# Fitting a nanobody to prophage pi2 protein 38

This site on prophage pi2 protein 38, from Carnobacteriaceae, poses a problem of mixed chemistry. Its helices and loops place nonpolar side chains beside amides and acids. A binder has to cover the nonpolar surface while offering partners to the polar groups it takes out of water.

Target sequence: MSKKKLIFDTVKSLGIEISYNQSTSDTLPKIVYSFVSSRSTRLSNKKHDKHVRYQLMYYAQQALDVETDVNLLAIENALEEAGLLTTDWMEISDIDSDSELGYFDYLIEVI

Starting nanobody (VHH, 113 residues): QVQLVESGGGLVQPGRSLRLSCAASGYSGNIFNMAWYRQAPGKQRELVASIVGGKYTSYADSVKGRFTISRDNGKNTVYLQMNSLKPEDTAVYYCNVNQTNYWGQGTQVTVSS

This is the structural model for those sequences.
């Protein structure tokens, strides 16, 4: 099973809306995930191990504490239980962002 | 129109148990997070327990080992089993879905000798 499909199936099993590359819905909270990079090592001048990295963006209606939020922790735990390696959640801050415009963004990567 | 109906509260002596229920209706979309909060007089509402994806539970430190959150699979009903109740558990208990701003009337739990 590809890492792309495993990420989708894992998040979908939690009941959280997820889409690839662009949102298909105005529903919050939701996840949009995308390809970041692919890296291979070489053995005898041939590609041997291919390591792909994805990012997941979690869009929330309210500001969250990345250390304690139960939804963020559940997503991380589910991805790890599925055998995926994750980074820590990052808060994506934009000083010009206005909560009146409605989104708070949090990022985790699958490495 | 979202409705949250909490039930099961009451007046009990310390060391006794209660089981709370909450039925959610009218929510558009999938309910993946169900939670219990409580609010004592003069205090802020605090998270007591949550269940995400029907599997991932979390508890406030003050209730760990005494309270158990559960949910019927495929239903929008959440439960809180409260064992070994203490006077400090006295509060109005509210359920919540998907961390939204929708709130019901709550159910009063009073633990007093």
């Amino acid at each position: 099973m590809s890492k792309k499909k495993l990420i989708f199936d894992t998040v979908k099993s939690l009941g959280i809306e997820i889409s690839y590359n662009q949102s298909t819905s105005d529903t919050l909270p939701k996840i949009v995930y995308s390809f970041v990079s692919s890296r291979s090592t070489r053995l005898s001048n041939k590609k041997h191990d291919k390591h792909v990295r994805y990012q997941l963006m979690y869009y929330a209606q309210q500001a969250l504490d990345v250390e304690t939020d139960v939804n963020l922790l559940a997503i991380e735990n589910a991805l790890e239980e599925a055998g995926l390696l994750t980074t820590d959640w990052m808060e994506i801050s934009d000083i010009d962002s206005d909560s009146e415009l409605g989104y708070f963004d949090y990022l985790i990567e699958v490495i | 129109q979202v409705q949250l109906v909490e039930s099961g509260g009451g007046l009990v002596q310390p060391g006794r148990s209660l089981r709370l229920s909450c039925a959610a209706s009218g929510y558009s979309g999938n309910i993946f997070n169900m939670a219990w909060y409580r609010q004592a007089p003069g205090k802020q509402r605090e998270l007591v327990a949550s269940i995400v994806g029907g599997k991932y539970t979390s508890y406030a430190d003050s209730v760990k080992g005494r309270f158990t959150i559960s949910r019927d699979n495929g239903k929008n009903t959440v439960y809180l089993q409260m064992n070994s109740l203490k006077p400090e558990d006295t509060a109005v208990y509210y359920c919540n879905v998907n961390q939204t701003n929708y709130w019901g009337q709550g159910t009063q739990v009073t633990v007093s000798s």

All structures and binding effects described here are computed, and none has been measured. Numbering runs sequentially along each chain and follows no antibody scheme. Each step makes one substitution in the working design, the best nanobody so far, and is compared with it.

## Step 1: Phe32 to Val

Binder Phe32, in CDR1, rests against target Gly15, Ile16, Pro29 and Asn71. What happens with a small, branched hydrocarbon in its place?

Result: Predicted affinity falls sharply, and Phe32 stays. The variant has no reliable modelled pose. Val is probably too short to span the surface that the ring covers.

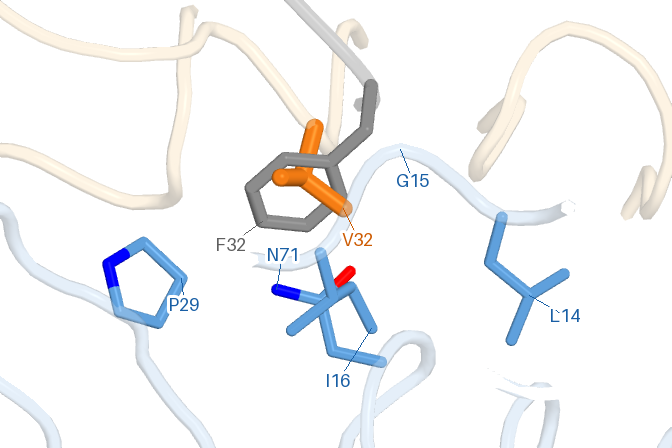
Phe32 to Val, with the old side chain gray, the new one orange, and target Leu14, Gly15, Ile16, Pro29 and Asn71 blue. Each close-up shows one of several predicted models, with close polar atoms joined by dashes; only those that persist from model to model count as bonds in the text.

## Step 2: Phe32 to Leu

Leu is nonpolar and closer to Phe in size. How does it fare against the same four target residues?

Result: It ranks far lower than the working design and is dropped. No convincing complex emerges, which suggests that this patch needs the breadth or flatness of a ring as well as hydrophobicity.

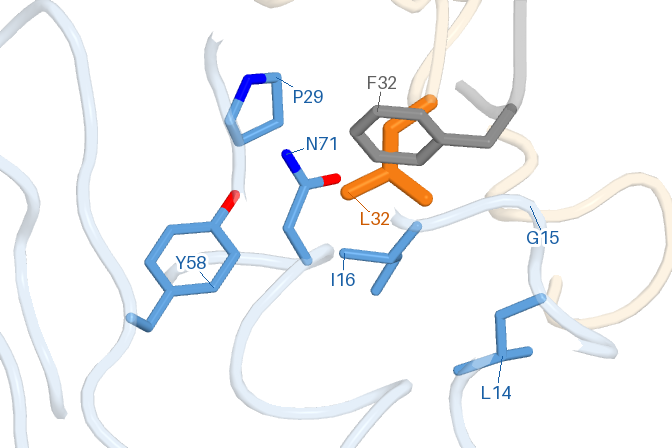
Phe32 to Leu, with target Leu14, Gly15, Ile16, Pro29, Tyr58 and Asn71.

## Step 3: Tyr56 to Phe

In CDR2, binder Tyr56 lies against target Leu14, Ala74, Asn77, Ala78 and Glu81, and hydrogen bonds to that glutamate. What does removing its hydroxyl do?

Result: Predicted affinity falls, so Tyr56 is retained. Phe touches all five residues but cannot make the hydrogen bond, whose loss is the likely cost.

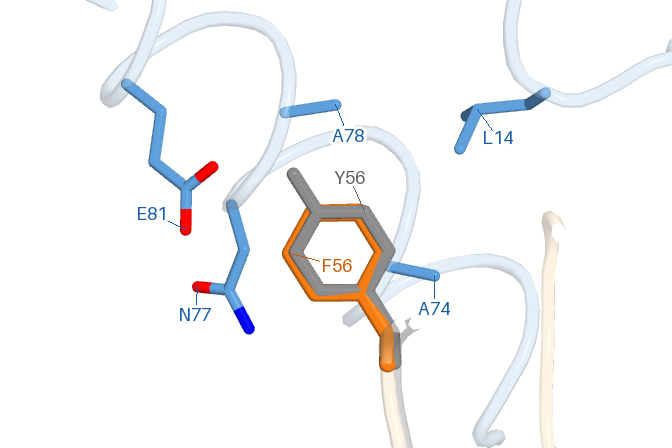
Tyr56 to Phe among target Leu14, Ala74, Asn77, Ala78 and Glu81.

## Step 4: Gly53 to Tyr

Binder Gly53, in CDR2, only grazes target Leu14. What follows from adding a large aromatic side chain?

Result: The design ranks far lower, and Gly53 stays. Its placement on the target becomes uncertain. There may be no room for a ring, or the loop may need a backbone shape that Gly adopts more easily.

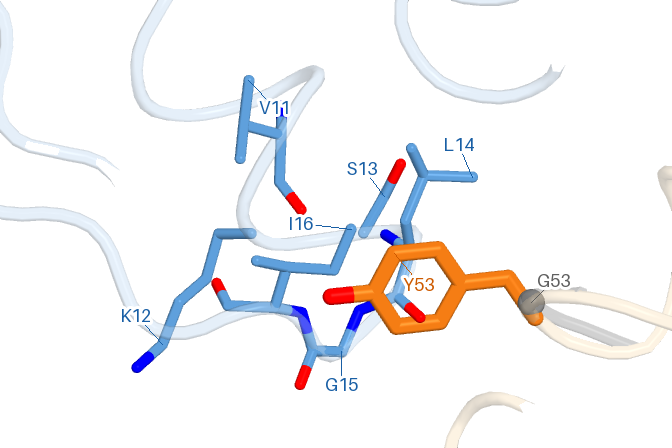
Gly53 to Tyr, laid onto the earlier design's pose, beside target Val11 through Ile16.

## Step 5: Lys55 to Asn

Binder Lys55, in CDR2, forms a salt bridge with target Glu81. How does a shorter, neutral amide compare?

Result: Predicted affinity falls steeply, leaving Lys55 in place. The complex cannot be modelled with confidence. Asn lacks both the charge and the reach of Lys, so the missing ion pair is a plausible cause.

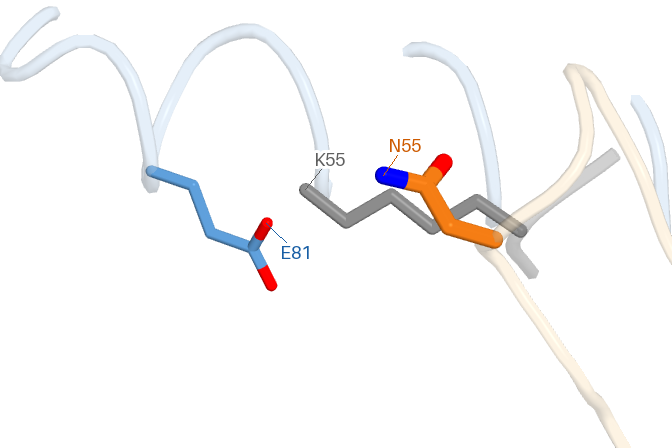
Lys55 to Asn, shown with target Glu81.

## Step 6: Ser50 to Lys

Binder Ser50, in CDR2, touches target Val70. What is the effect of a long, positively charged side chain here?

Result: This variant ranks far lower and is set aside. It finds no well-defined pose, perhaps because Lys crowds the interface and brings a charge against nonpolar surface.

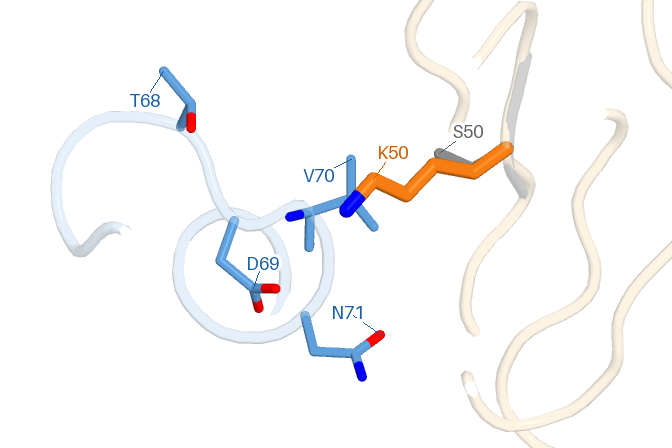
Ser50 to Lys, overlaid on the earlier pose, with target Thr68, Asp69, Val70 and Asn71.

## Step 7: Gln99 to Arg

From CDR3, binder Gln99 hydrogen bonds to target Asp69 and Asn71. How does Arg fare beside this acid and amide?

Result: Predicted affinity falls a long way, and Gln99 remains. No dependable pose is found. Although Arg could in principle pair with the acid, it is bulkier and its side chain cannot accept hydrogen bonds, so it may fit this pair poorly.

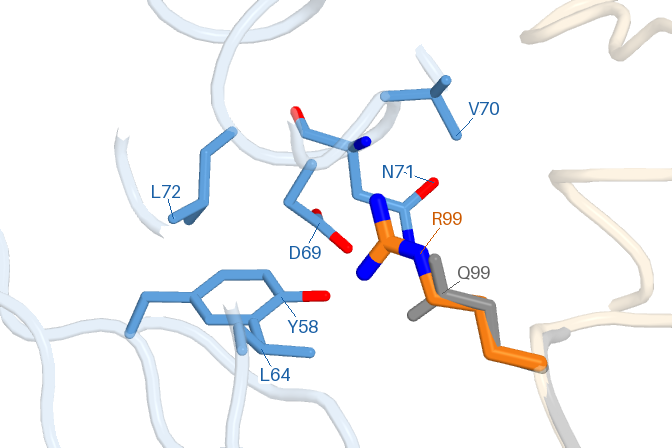
Gln99 to Arg, overlaid on the earlier pose, with target Tyr58, Leu64 and Asp69 through Leu72.

## Step 8: Phe32 to His

Binder Phe32 still covers target Gly15, Ile16, Pro29 and Asn71. What does a smaller, more polar aromatic ring do there?

Result: His ranks far lower and is discarded. The binding geometry is unresolved. Taken with Val and Leu, this suggests that the position needs ring shape and nonpolar character together.

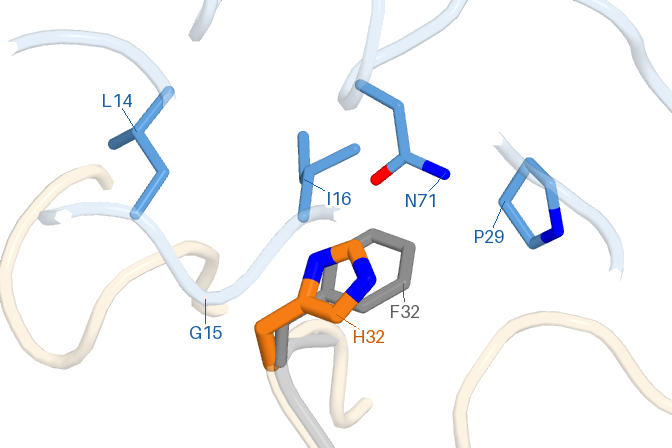
Phe32 to His, overlaid on the earlier pose, with target Leu14, Gly15, Ile16, Pro29 and Asn71.

## Step 9: Asn33 to Gln

Binder Asn33, in CDR1, sits against target Asn71 and hydrogen bonds to it. What if its amide extends one carbon farther?

Result: Predicted affinity falls, and Asn33 is kept. Gln still touches target Asn71 but loses the hydrogen bond, while binder Val52 loses contact with target Val70. The extra length probably moves the amide out of alignment.

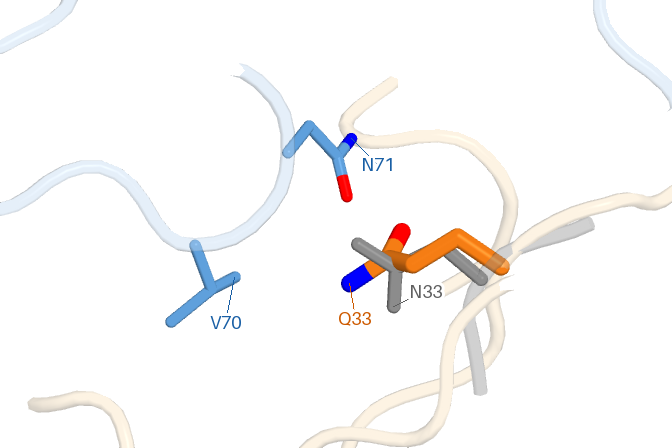
Asn33 to Gln beside target Val70 and Asn71.

## Step 10: Ser58 to Phe

Binder Ser58, in CDR2, makes only glancing contact with target Val70. What happens when it becomes a large nonpolar ring?

Result: Predicted affinity rises, and Phe58 enters the working design. The ring lies across target Val70, Leu73 and Ala74. Binder Phe32 and Asn33 lose their packing against target Asn71, though the hydrogen bond from Asn33 survives. Burying more of the nonpolar helix face apparently outweighs those losses.

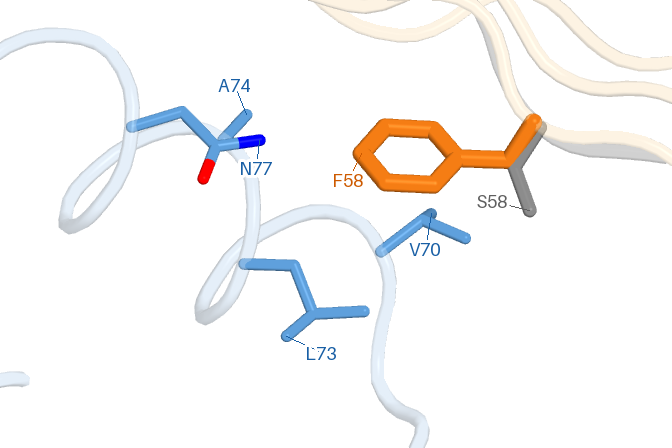
Ser58 to Phe, with target Val70, Leu73, Ala74 and Asn77.

## Step 11: Phe58 to Pro

Binder Phe58 now covers target Val70, Leu73 and Ala74. How does the compact ring of Pro compare?

Result: Pro ranks far lower, so Phe58 carries forward. The variant cannot be placed reliably. Pro has little reach, restricts the backbone and lacks a backbone NH, any of which could contribute.

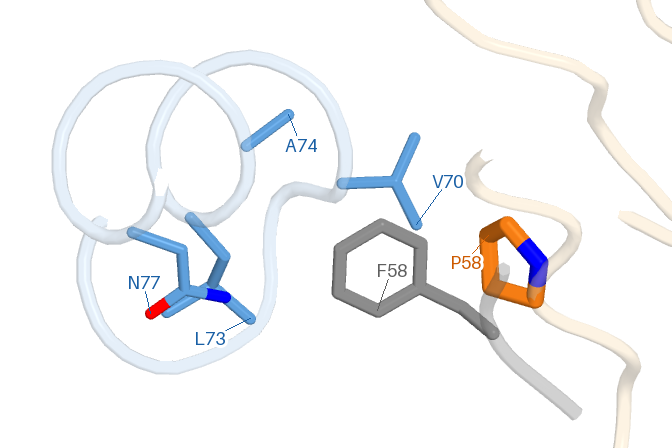
Phe58 to Pro beside target Val70, Leu73, Ala74 and Asn77.

## Step 12: Ser50 to Ala

Binder Ser50 rests against target Val70. What comes of trimming away its hydroxyl?

Result: The design ranks higher, and Ala50 joins Phe58 in the working design. Ala touches the same valine, so the contacts alone do not explain the gain. A small nonpolar group may be cheaper to bury here than a hydroxyl, a reading that also fits the outcome with Lys.

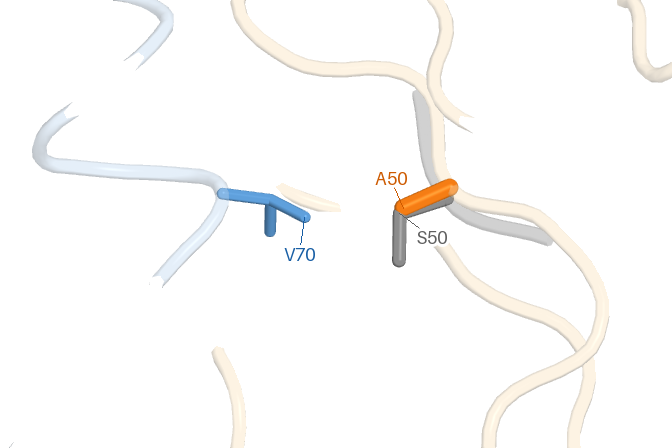
Ser50 to Ala next to target Val70.

## Step 13: Phe32 to Glu

In the working design, binder Phe32 contacts target Gly15, Ile16 and Pro29. What does a flexible acidic side chain do in its place?

Result: Predicted affinity falls heavily, and Phe32 stays. No trustworthy pose results. Glu gives up the ring and would probably pay to shed water against this largely nonpolar patch.

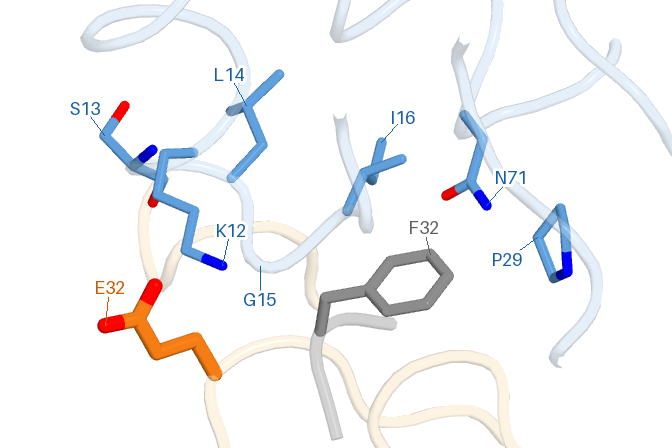
Phe32 to Glu, with target Lys12 through Ile16, Pro29 and Asn71.

## Step 14: Val52 to Asn

Binder Val52, in CDR2, nestles against target Val70 and Ala74. How does a polar residue of similar size fare?

Result: Asn ranks far lower and is not adopted. The modelled complex is uncertain. Neither target side chain can hydrogen bond, so an amide between them would likely lack a partner.

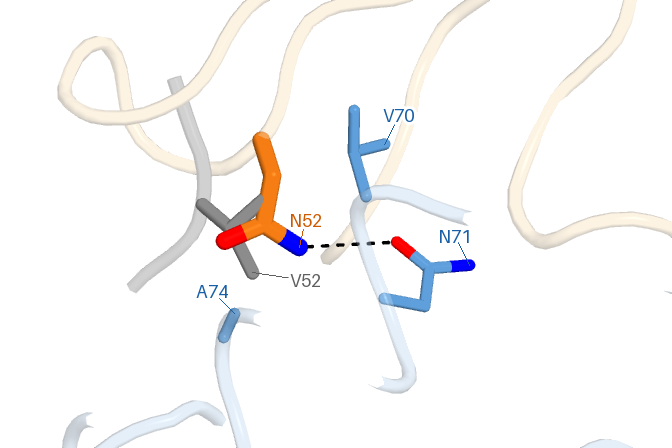
Val52 to Asn near target Val70, Asn71 and Ala74.

## Step 15: Phe58 to Pro, alongside Ala50

Binder Phe58 still spans target Val70, Leu73 and Ala74. What does Pro do now that the working design carries Ala50?

Result: Predicted affinity again falls sharply, and Phe58 is retained. This time there is a pose to inspect, in which Pro reaches only target Val70. Binder Ala50 loses that valine, and binder Asn30 loses its hydrogen bond to the backbone of target Gly15.

Elsewhere, binder Tyr27 gains a hydrogen bond to the backbone of target Leu28, binder Phe32 meets target Asn71, and binder Asn98 meets target Pro29. The interface seems to shift, with the new contacts failing to repay those lost.

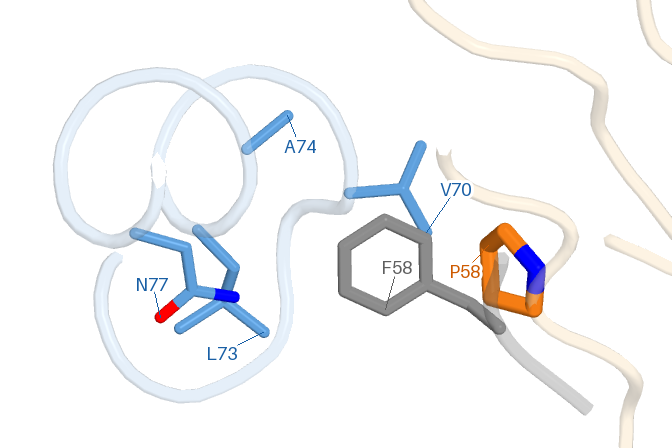
Phe58 to Pro, with target Val70, Leu73, Ala74 and Asn77.

## Step 16: Asn33 to Asp

Binder Asn33 hydrogen bonds to target Asn71. What happens with nearly the same shape but a negative charge?

Result: The variant ranks far lower, so Asn33 remains. Asp keeps the hydrogen bond, and both it and binder Phe32 now press against target Asn71, but binder Asn30 loses its bond to the backbone of target Gly15. That loss may contribute, as may the cost of partly burying a carboxylate.

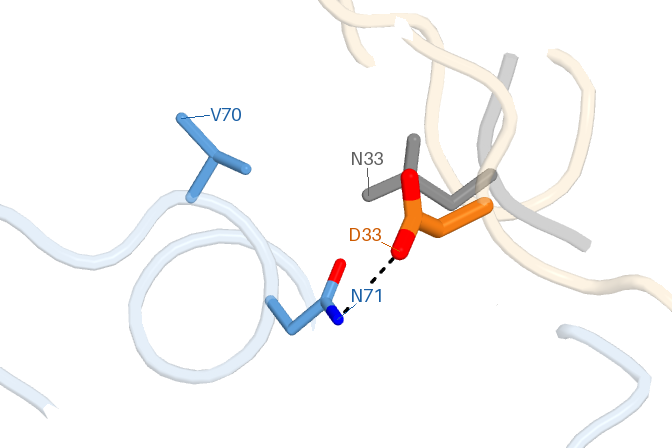
Asn33 to Asp beside target Val70 and Asn71.

## Step 17: Gln99 to Val

Binder Gln99 still hydrogen bonds to target Asp69 and Asn71. What is the effect of a short nonpolar side chain?

Result: Predicted affinity falls steeply, and Gln99 stays. No clear pose emerges. The Val side chain can make neither bond, and together with Arg this suggests a need for a neutral polar group of suitable length.

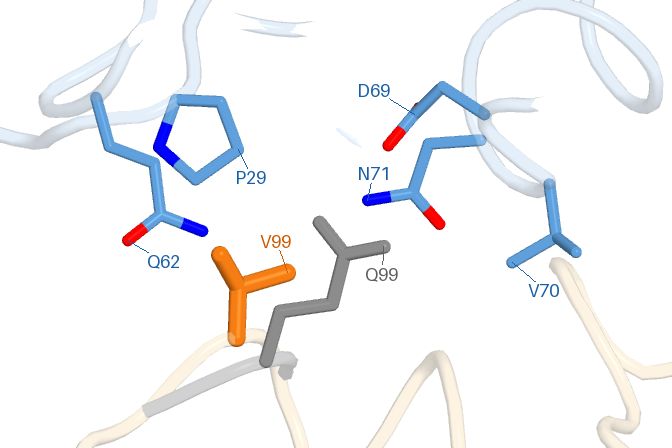
Gln99 to Val, overlaid on the earlier pose, with target Pro29, Gln62, Asp69, Val70 and Asn71.

## The final design

The best design carries two substitutions, Ser58 to Phe and Ser50 to Ala. It ranks far higher than the starting nanobody, and its interface is predicted with confidence.

Final sequence: QVQLVESGGGLVQPGRSLRLSCAASGYSGNIFNMAWYRQAPGKQRELVAAIVGGKYTFYADSVKGRFTISRDNGKNTVYLQMNSLKPEDTAVYYCNVNQTNYWGQGTQVTVSS

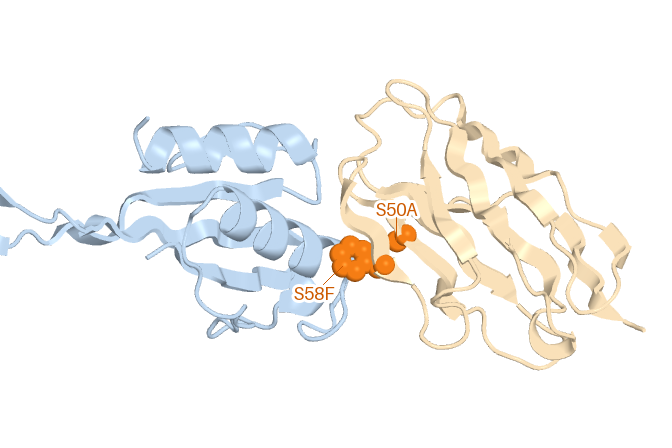
The whole final complex, with the target pale blue, the binder pale orange, and binder Ala50 and Phe58 as orange spheres.

## What this target wants from a binder

The predictions favor nonpolar cover for the helix face formed by target Val70, Leu73 and Ala74. CDR2 supplies it with a small Ala50, a branched Val52 and a broad Phe58. In CDR1, binder Phe32 covers a second patch at target Gly15, Ile16 and Pro29, where a large nonpolar ring outranks every alternative tried.

Around these patches, the predictions favor closely matched polar partners. Target Glu81 takes a positive charge from binder Lys55 and a hydrogen bond from binder Tyr56, whose ring also covers target Leu14, Ala74, Asn77 and Ala78. Target Asn71 pairs with the neutral amides of binder Asn33 and Gln99, and the latter also reaches target Asp69. Binder Asn30 bonds to the backbone of target Gly15, though no substitution tests it directly.

On the binder, the predictions argue against a large ring in place of Gly53, a long charged side chain at 50, polar groups at 32 or 52, Pro at 58, and Arg or Val at 99. Even modest changes to the polar partners, such as removing the hydroxyl at 56 or adding length or negative charge at 33, lower predicted affinity.